Q: What surface of the target does the binder cover?

A: A mostly helical face of a bacterial MafI family immunity protein, with exposed aromatic side chains, acidic residues and a hydrophobic patch. All structures and binding effects here are computed, not measured.

Q: The target sequence is: MTLATDIYAIISKIEKLHFEDPKVYDYWDDLAQVLSADEKATIQFLSRSEDKEIIDHICSVFDDVAYNLNSHEFILCIESLQTKFPDLLLAPMIEAAREAINLDEDES

The starting nanobody, our first reference, is: QVQLQESGGGLVQPGGSLRLSCAASGTSSFRYLVGWYRQAPGKERELVASILRPLKIKYAESVEGRFTISRDNVKNTLYLQMNSLKPEDTAMYYCRDGRTDSWGQGTQVTVSS

Modelled complex:
């Protein structure tokens, strides 16, 4: 299964949930896991994405993915998404992602 | 353990405005699936507004257009701006963190002439 196929399958499950269902956090954890498996693939997927709704789902876990990847390249990637999709208001999620990398590096 | 503290309730005349705040301590879970609920005497607790994702905010039909939910990540605080208040909005207002199923103690909003 490709990374894209896995992402779309998880998002489809989220979209079928009742809006108050806390199981969404289990699926967000699944999203974070698949997006943390291969940094280059994740950056390529996000950079190529033209679908605001996909990015809207994924931005909920930007900080988890940032923590797992511990990658400045990932931060640059999500910052570029803010320029590409200004309507999404990604700044708070990007800031949380930046802080997740800093927290992982206590001594910096 | 997340602790939630609401503030900003009070007595206001019909047509007035209030801004509720919910401060979260114990931190990082206060992002999404967060919201405001209310309970009037003799009624069940009901959703007022919830932030599910950046593009998915849900409002109760009765408050849409009058209330605005927002969040400040730096202060770790959830807000509810309530405009054009009506007597029907009288209730105890609670904030909730859906990740931990945590609730605040509530803040009373009373709208009466």
């Amino acid at each position: 299964m490709t990374l894209a196929t896995d992402i779309y399958a998880i998002i489809s499950k989220i979209e079928k949930l009742h809006f108050e269902d806390p199981k969404v956090y289990d699926y967000w954890d699944d999203l974070a896991q698949v997006l943390s498996a291969d940094e280059k693939a994740t950056i390529q997927f996000l950079s190529r994405s033209e679908d605001k709704e996909i990015i809207d789902h994924i931005c909920s876990v930007f900080d988890d993915v940032a923590y797992n990847l511990n990658s400045h390249e990932f931060i640059l990637c999500i910052e570029s998404l803010q320029t590409k999709f200004p309507d999404l208001l990604l700044a708070p999620m990007i800031e949380a992602a930046r802080e997740a990398i800093n927290l992982d590096e206590d001594e910096s | 353990q997340v602790q939630l503290q609401e503030s900003g309730g009070g007595l206001v005349q019909p047509g007035g405005s209030l801004r509720l705040s919910c401060a979260a301590s114990g931190t990082s879970s206060f992002r999404y699936l967060v919201g405001w609920y209310r309970q009037a005497p003799g009624k069940e607790r009901e959703l007022v507004a919830s932030i599910l994702r950046p593009l998915k905010i849900k409002y109760a039909e009765s408050v849409e257009g009058r209330f605005t939910i927002s969040r400040d990540n730096v202060k770790n605080t959830l807000y509810l701006q309530m405009n054009s208040l009506k007597p029907e909005d009288t209730a105890m207002y609670y904030c909730r963190d859906g990740r931990t199923d945590s609730w605040g103690q509530g803040t009373q909003v009373t709208v009466s002439s």

How do they meet?

A: Numbering is sequential along each chain, with no antibody scheme. The binder's CDR1 lies over the target's Y25, W28 and D63. CDR2 reaches the target's F19, D56 and M93, while framework residues touch F19 and E20, and CDR3 rests on Y25. Substitutions are always in the binder.

Q: Do Y to W at position 32, L to K at 52 and L to N at 55 improve binding?

A: No, predicted binding is worse. In the reference, Y32 packs against the target's W28, S60 and M93, L52 against F19, and L55 against D56 and L88. The variant has no reliable pose. Making two leucines polar may remove useful hydrophobic contact, though the bulkier tryptophan could also contribute.

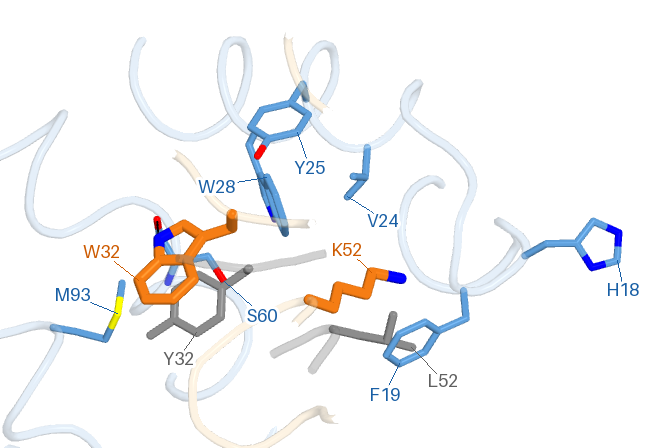
Y to W at 32 and L to K at 52 near the target's F19, Y25 and W28, with old side chains gray, new ones orange and target residues blue. Each close-up shows one of several predicted models, with close polar atoms joined by dashes; the discussion ignores those that don't recur across predictions.

Q: Are P to R at position 54 and R to I at 99 an upgrade?

A: No, a large predicted downgrade, with no dependable pose. P54 in CDR2 normally sits against the target's C59 and M93, and R99 in CDR3 against Y25. A long, charged arginine seems ill suited to proline's nonpolar site, but either substitution could be responsible.

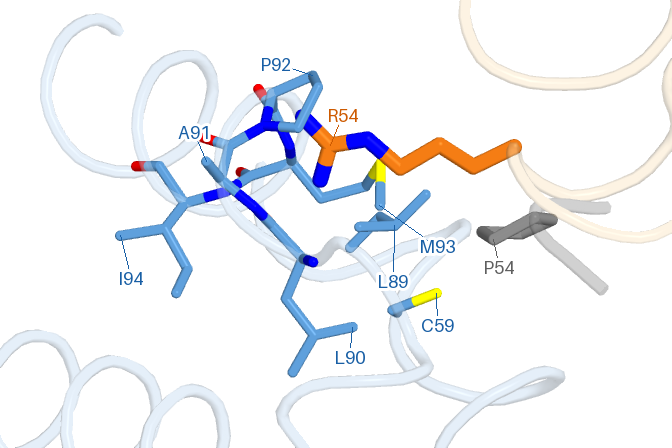
P to R at 54, overlaid on the earlier pose, near the target's C59 and M93.

Q: Does the variant with R to H at position 31 and Y to H at 32 lose affinity?

A: No, it gains predicted affinity and becomes the reference. In CDR1, position 31 trades a salt bridge with the target's D63 for a hydrogen bond. H32 only grazes Y25 and W28, giving up tyrosine's packing and backbone hydrogen bond to Y25. The binder's L52 gains contact with W28, while L33 stops packing against Y25. Smaller side chains may let the loop settle better, but the contacts do not clearly explain the gain.

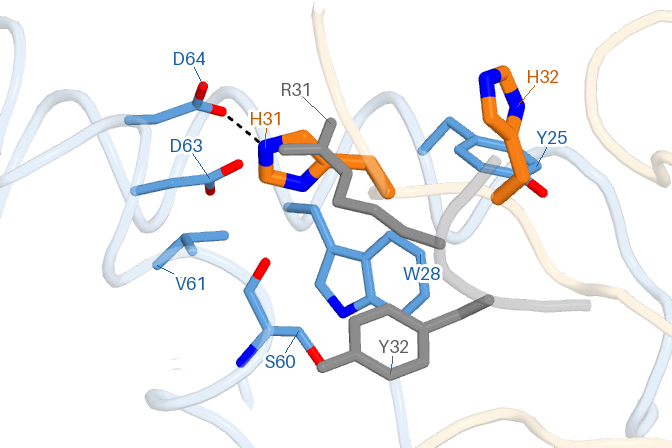
R to H at 31 and Y to H at 32 near the target's Y25, W28 and D63, with the old binder overlaid on the new pose.

Q: What do L to R at position 33, K to S at 56 and G to L at 98 do to affinity?

A: They reduce it in the prediction. Where L33 made only glancing contacts, R33 hydrogen bonds to the target's F19 backbone and packs against V24 and W28. L98, replacing a glycine that brushed Y25, meets E20, and the binder's R96 forms a salt bridge there. However, S56 in CDR2 loses lysine's contact with F19, and L52 leaves W28. These losses may outweigh the additions.

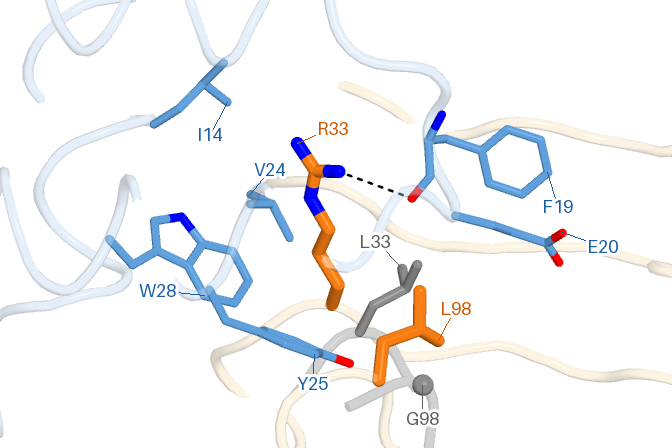
L to R at 33 and G to L at 98 near the target's F19, E20, V24 and W28.

Q: Do L to R at position 33 and K to S at 56 alone improve binding?

A: No, modelled binding is worse than the reference. R33 now lies against the target's Y25 and W28, and H32 gains S60, but S56 forfeits F19 and merely brushes the target's D56. Hydrogen bonds from the binder's Y37 to E20 and R53 to H57 disappear. So this pair is unfavorable with or without leucine at 98.

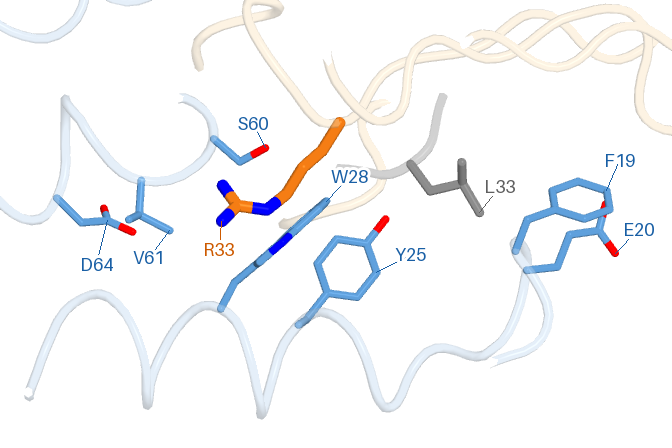
L to R at 33 near the target's Y25 and W28.

Q: Are S to R at position 29, H to Y at 32 and L to H at 55 an upgrade?

A: No, a steep predicted downgrade, and the pose becomes uncertain. S29 in CDR1 has no stable contact to lose, and H32 touches little. L55, though, packs against the target's K52, D56 and L88, with a backbone hydrogen bond to D56. A polar ring may fit there poorly.

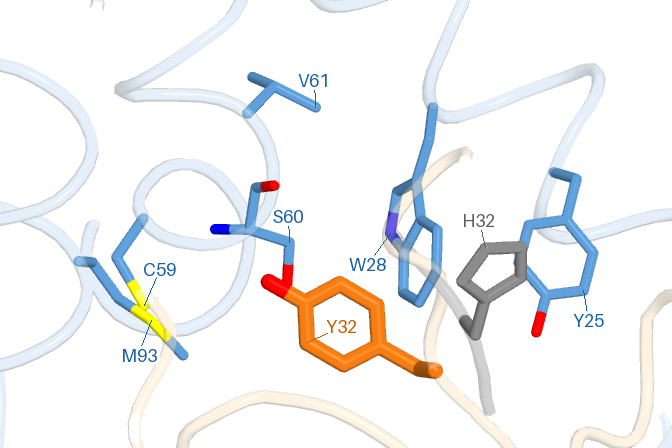
H to Y at 32, overlaid on the earlier pose, near the target's Y25 and W28.

Q: Does the variant with L to N at position 52, L to P at 55 and G to L at 98 lose affinity?

A: Yes, much predicted affinity is lost, and no convincing pose remains. Asparagine offers less nonpolar surface to the target's F19 and W28 than L52 does. Proline restricts the backbone and lacks an amide hydrogen, so it could disrupt position 55's bond to D56. The effect of L98 cannot be separated.

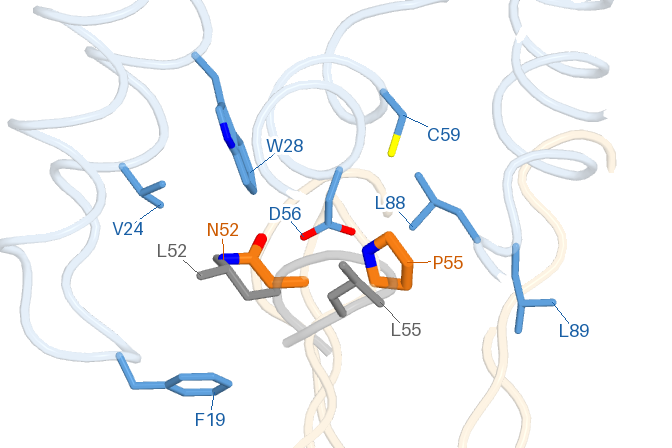
L to N at 52 and L to P at 55, overlaid on the earlier pose, near the target's F19, W28 and D56.

Q: What do L to R at position 33 and L to R at 55 do to affinity?

A: They sharply reduce computed affinity, leaving the binder's placement unresolved. Earlier variants with R33 keep a pose, so suspicion falls on position 55. Arginine there would put positive charge near the target's K52 and hydrophobic L88.

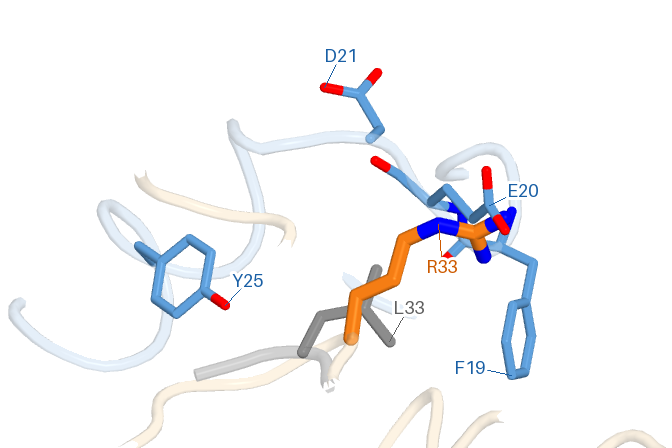
L to R at 33, overlaid on the earlier pose, near the target's F19, E20 and Y25.

Q: Do F to R at position 30, P to K at 54 and L to H at 55 improve binding?

A: No, predicted binding is far worse, without a trustworthy pose. F30 in CDR1 has no lasting contact in the reference, but P54 fits against the target's D56, C59 and M93, and L55 against L88. Making both CDR2 residues polar plausibly spoils that fit.

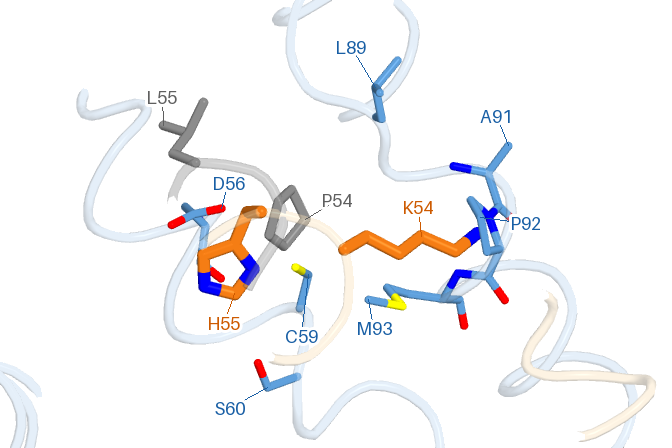
P to K at 54 and L to H at 55, overlaid on the earlier pose, near the target's D56, C59 and M93.

Q: Are H to K at position 31 and L to G at 55 an upgrade?

A: No, a major downgrade in the model, which finds no clear pose. Lysine could in principle pair with the target's D63, as H31 does by hydrogen bonding. Glycine removes the side chain that meets K52, D56 and L88 and loosens the loop, making it the likelier cause.

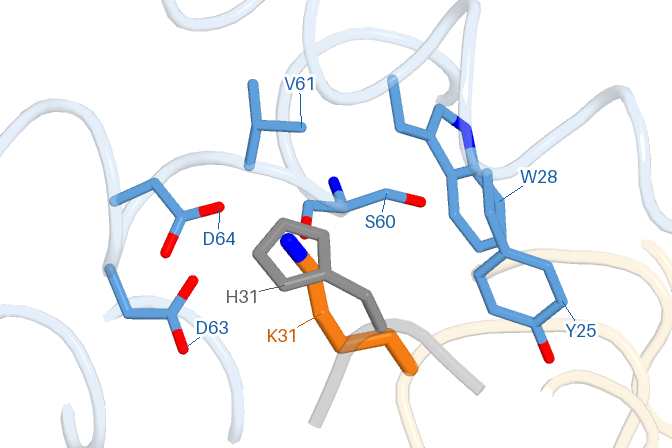
H to K at 31, overlaid on the earlier pose, near the target's S60 and D63.

Q: Does the variant with H to Y at position 32 and P to A at 54 lose affinity?

A: Yes, predicted affinity falls greatly, and the pose is unreliable. Tyrosine at 32 is compatible with a pose in the starting design, which points toward position 54. Alanine is nonpolar but lacks the ring that stiffens CDR2 and meets the target's C59 and M93.

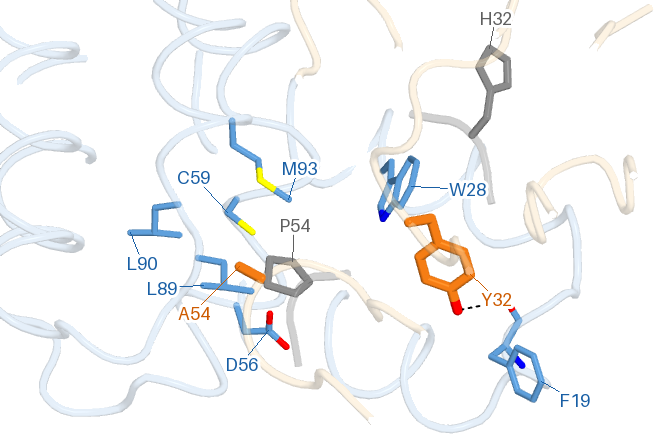
P to A at 54 and H to Y at 32 near the target's W28, C59 and M93.

Q: What do R to F at position 53 and G to V at 98 do to affinity?

A: They lower it greatly in the prediction, with no settled pose. R53 in CDR2 forms a salt bridge with the target's D56 and a hydrogen bond with H57, and phenylalanine's side chain can make neither. That seems the main cost, although valine may also constrain CDR3.

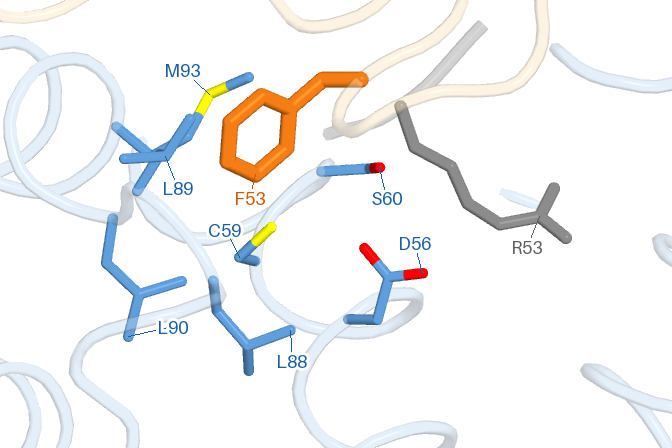
R to F at 53 near the target's D56, C59 and S60.

Q: Do L to I at position 52, L to D at 55 and R to H at 96 improve binding?

A: No, computed binding is much worse, and no pose is well supported. Aspartate at 55 would face the target's D56, inviting repulsion, while isoleucine reshapes the contact with F19 and W28. R96 in CDR3 has no persistent target contact in the reference.

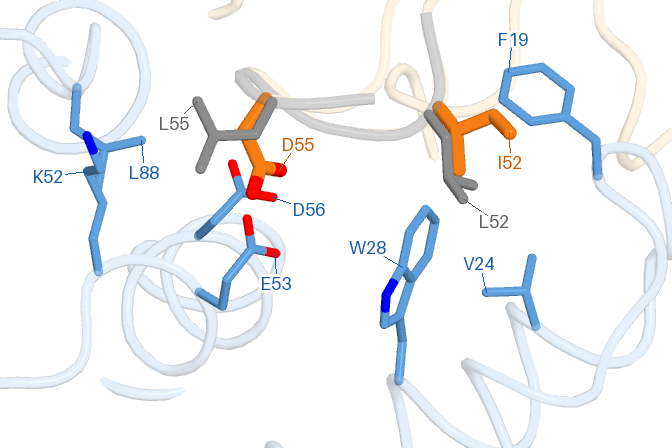
L to D at 55 and L to I at 52, overlaid on the earlier pose, near the target's F19, W28 and D56.

Q: Are L to I at position 52, P to A at 54 and G to Y at 98 an upgrade?

A: No, a severe predicted downgrade, with the placement in doubt. The CDR2 substitutions stay hydrophobic but alter the shapes meeting the target's F19, W28, C59 and M93, suggesting that shape matters too. Tyrosine could also crowd the space near Y25.

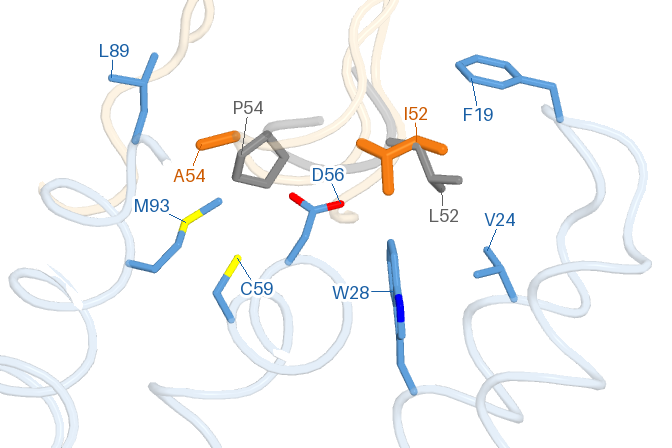
L to I at 52 and P to A at 54, overlaid on the earlier pose, near the target's F19, W28 and M93.

Q: Does the variant with S to L at position 29, L to R at 33 and G to L at 98 lose affinity?

A: No, it gains a great deal of predicted affinity and becomes the reference. R33 replaces glancing contacts with hydrogen bonds to the target's F19 backbone and Y25, plus packing against V24. L98 covers F19 and E20. The pose shifts, bringing the binder's F30 onto P92, M93 and A96, while L52 leaves W28 and L55 leaves the target's K52.

Like the serine before it, L29 has no stable target contact. Yet the earlier variant with R33 and L98 fares worse, differing only in having serine at both 29 and 56. So L29 may help indirectly, keeping K56 may matter, or both.

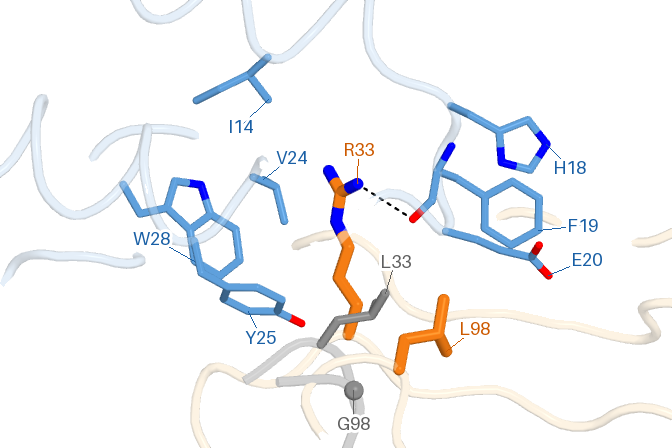
L to R at 33 and G to L at 98 near the target's F19, E20, V24 and Y25.

Q: What do F to Q at position 30 and L to V at 52 do to affinity?

A: They cut predicted affinity heavily, and the pose is no longer credible. Polar glutamine replaces the ring lying on the target's P92, M93 and A96, and shorter valine may not reach F19 as leucine does. Either could explain the drop.

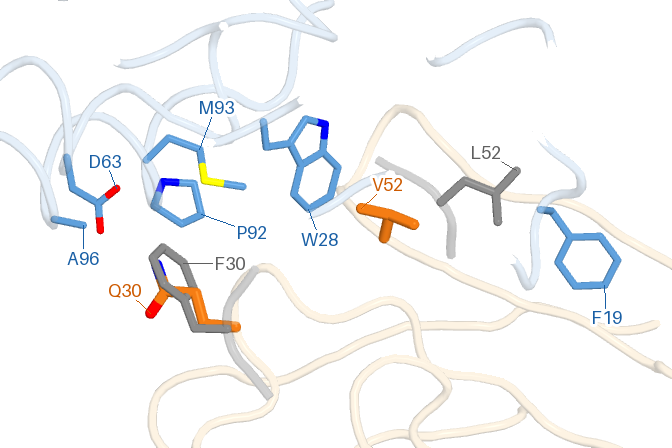
F to Q at 30 and L to V at 52, overlaid on the earlier pose, near the target's F19, P92, M93 and A96.

Q: Which design is best overall?

A: The one carrying S to L at 29, R to H at 31, Y to H at 32, L to R at 33 and G to L at 98. Its predicted binding is far better than the start's, with a confidently modelled interface.

Its sequence is: QVQLQESGGGLVQPGGSLRLSCAASGTSLFHHRVGWYRQAPGKERELVASILRPLKIKYAESVEGRFTISRDNVKNTLYLQMNSLKPEDTAMYYCRDLRTDSWGQGTQVTVSS

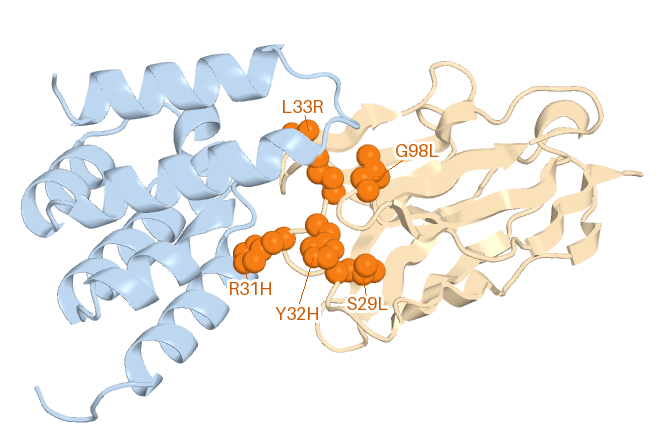
The whole final complex, with the target pale blue, the binder pale orange and side chains that differ from the start as orange spheres.

Q: What does this target want from a binder?

A: The predictions favor hydrophobic cover for two areas: the target's F19, met by the binder's L47, L52 and L98, and the patch around M93, met by F30 and P54. They favor polar partners for the target's acids: R53 for E53 and D56, H31 for D63, and Y37 and R96 for E20. Arginine at 33 suits the stretch from F19 to Y25, though only in the right combination.

Above all, they favor keeping CDR2's L52, R53, P54 and L55, with position 55 hydrogen bonding through its backbone to the target's D56 and packing against L88 and L89. Every variant altering one of these four loses a reliable pose, although none changes just one residue. The predictions argue against polar, charged or even modestly reshaped replacements at 52, 54 and 55, against removing the charge at 53, and more tentatively against shortening K56 or making F30 polar.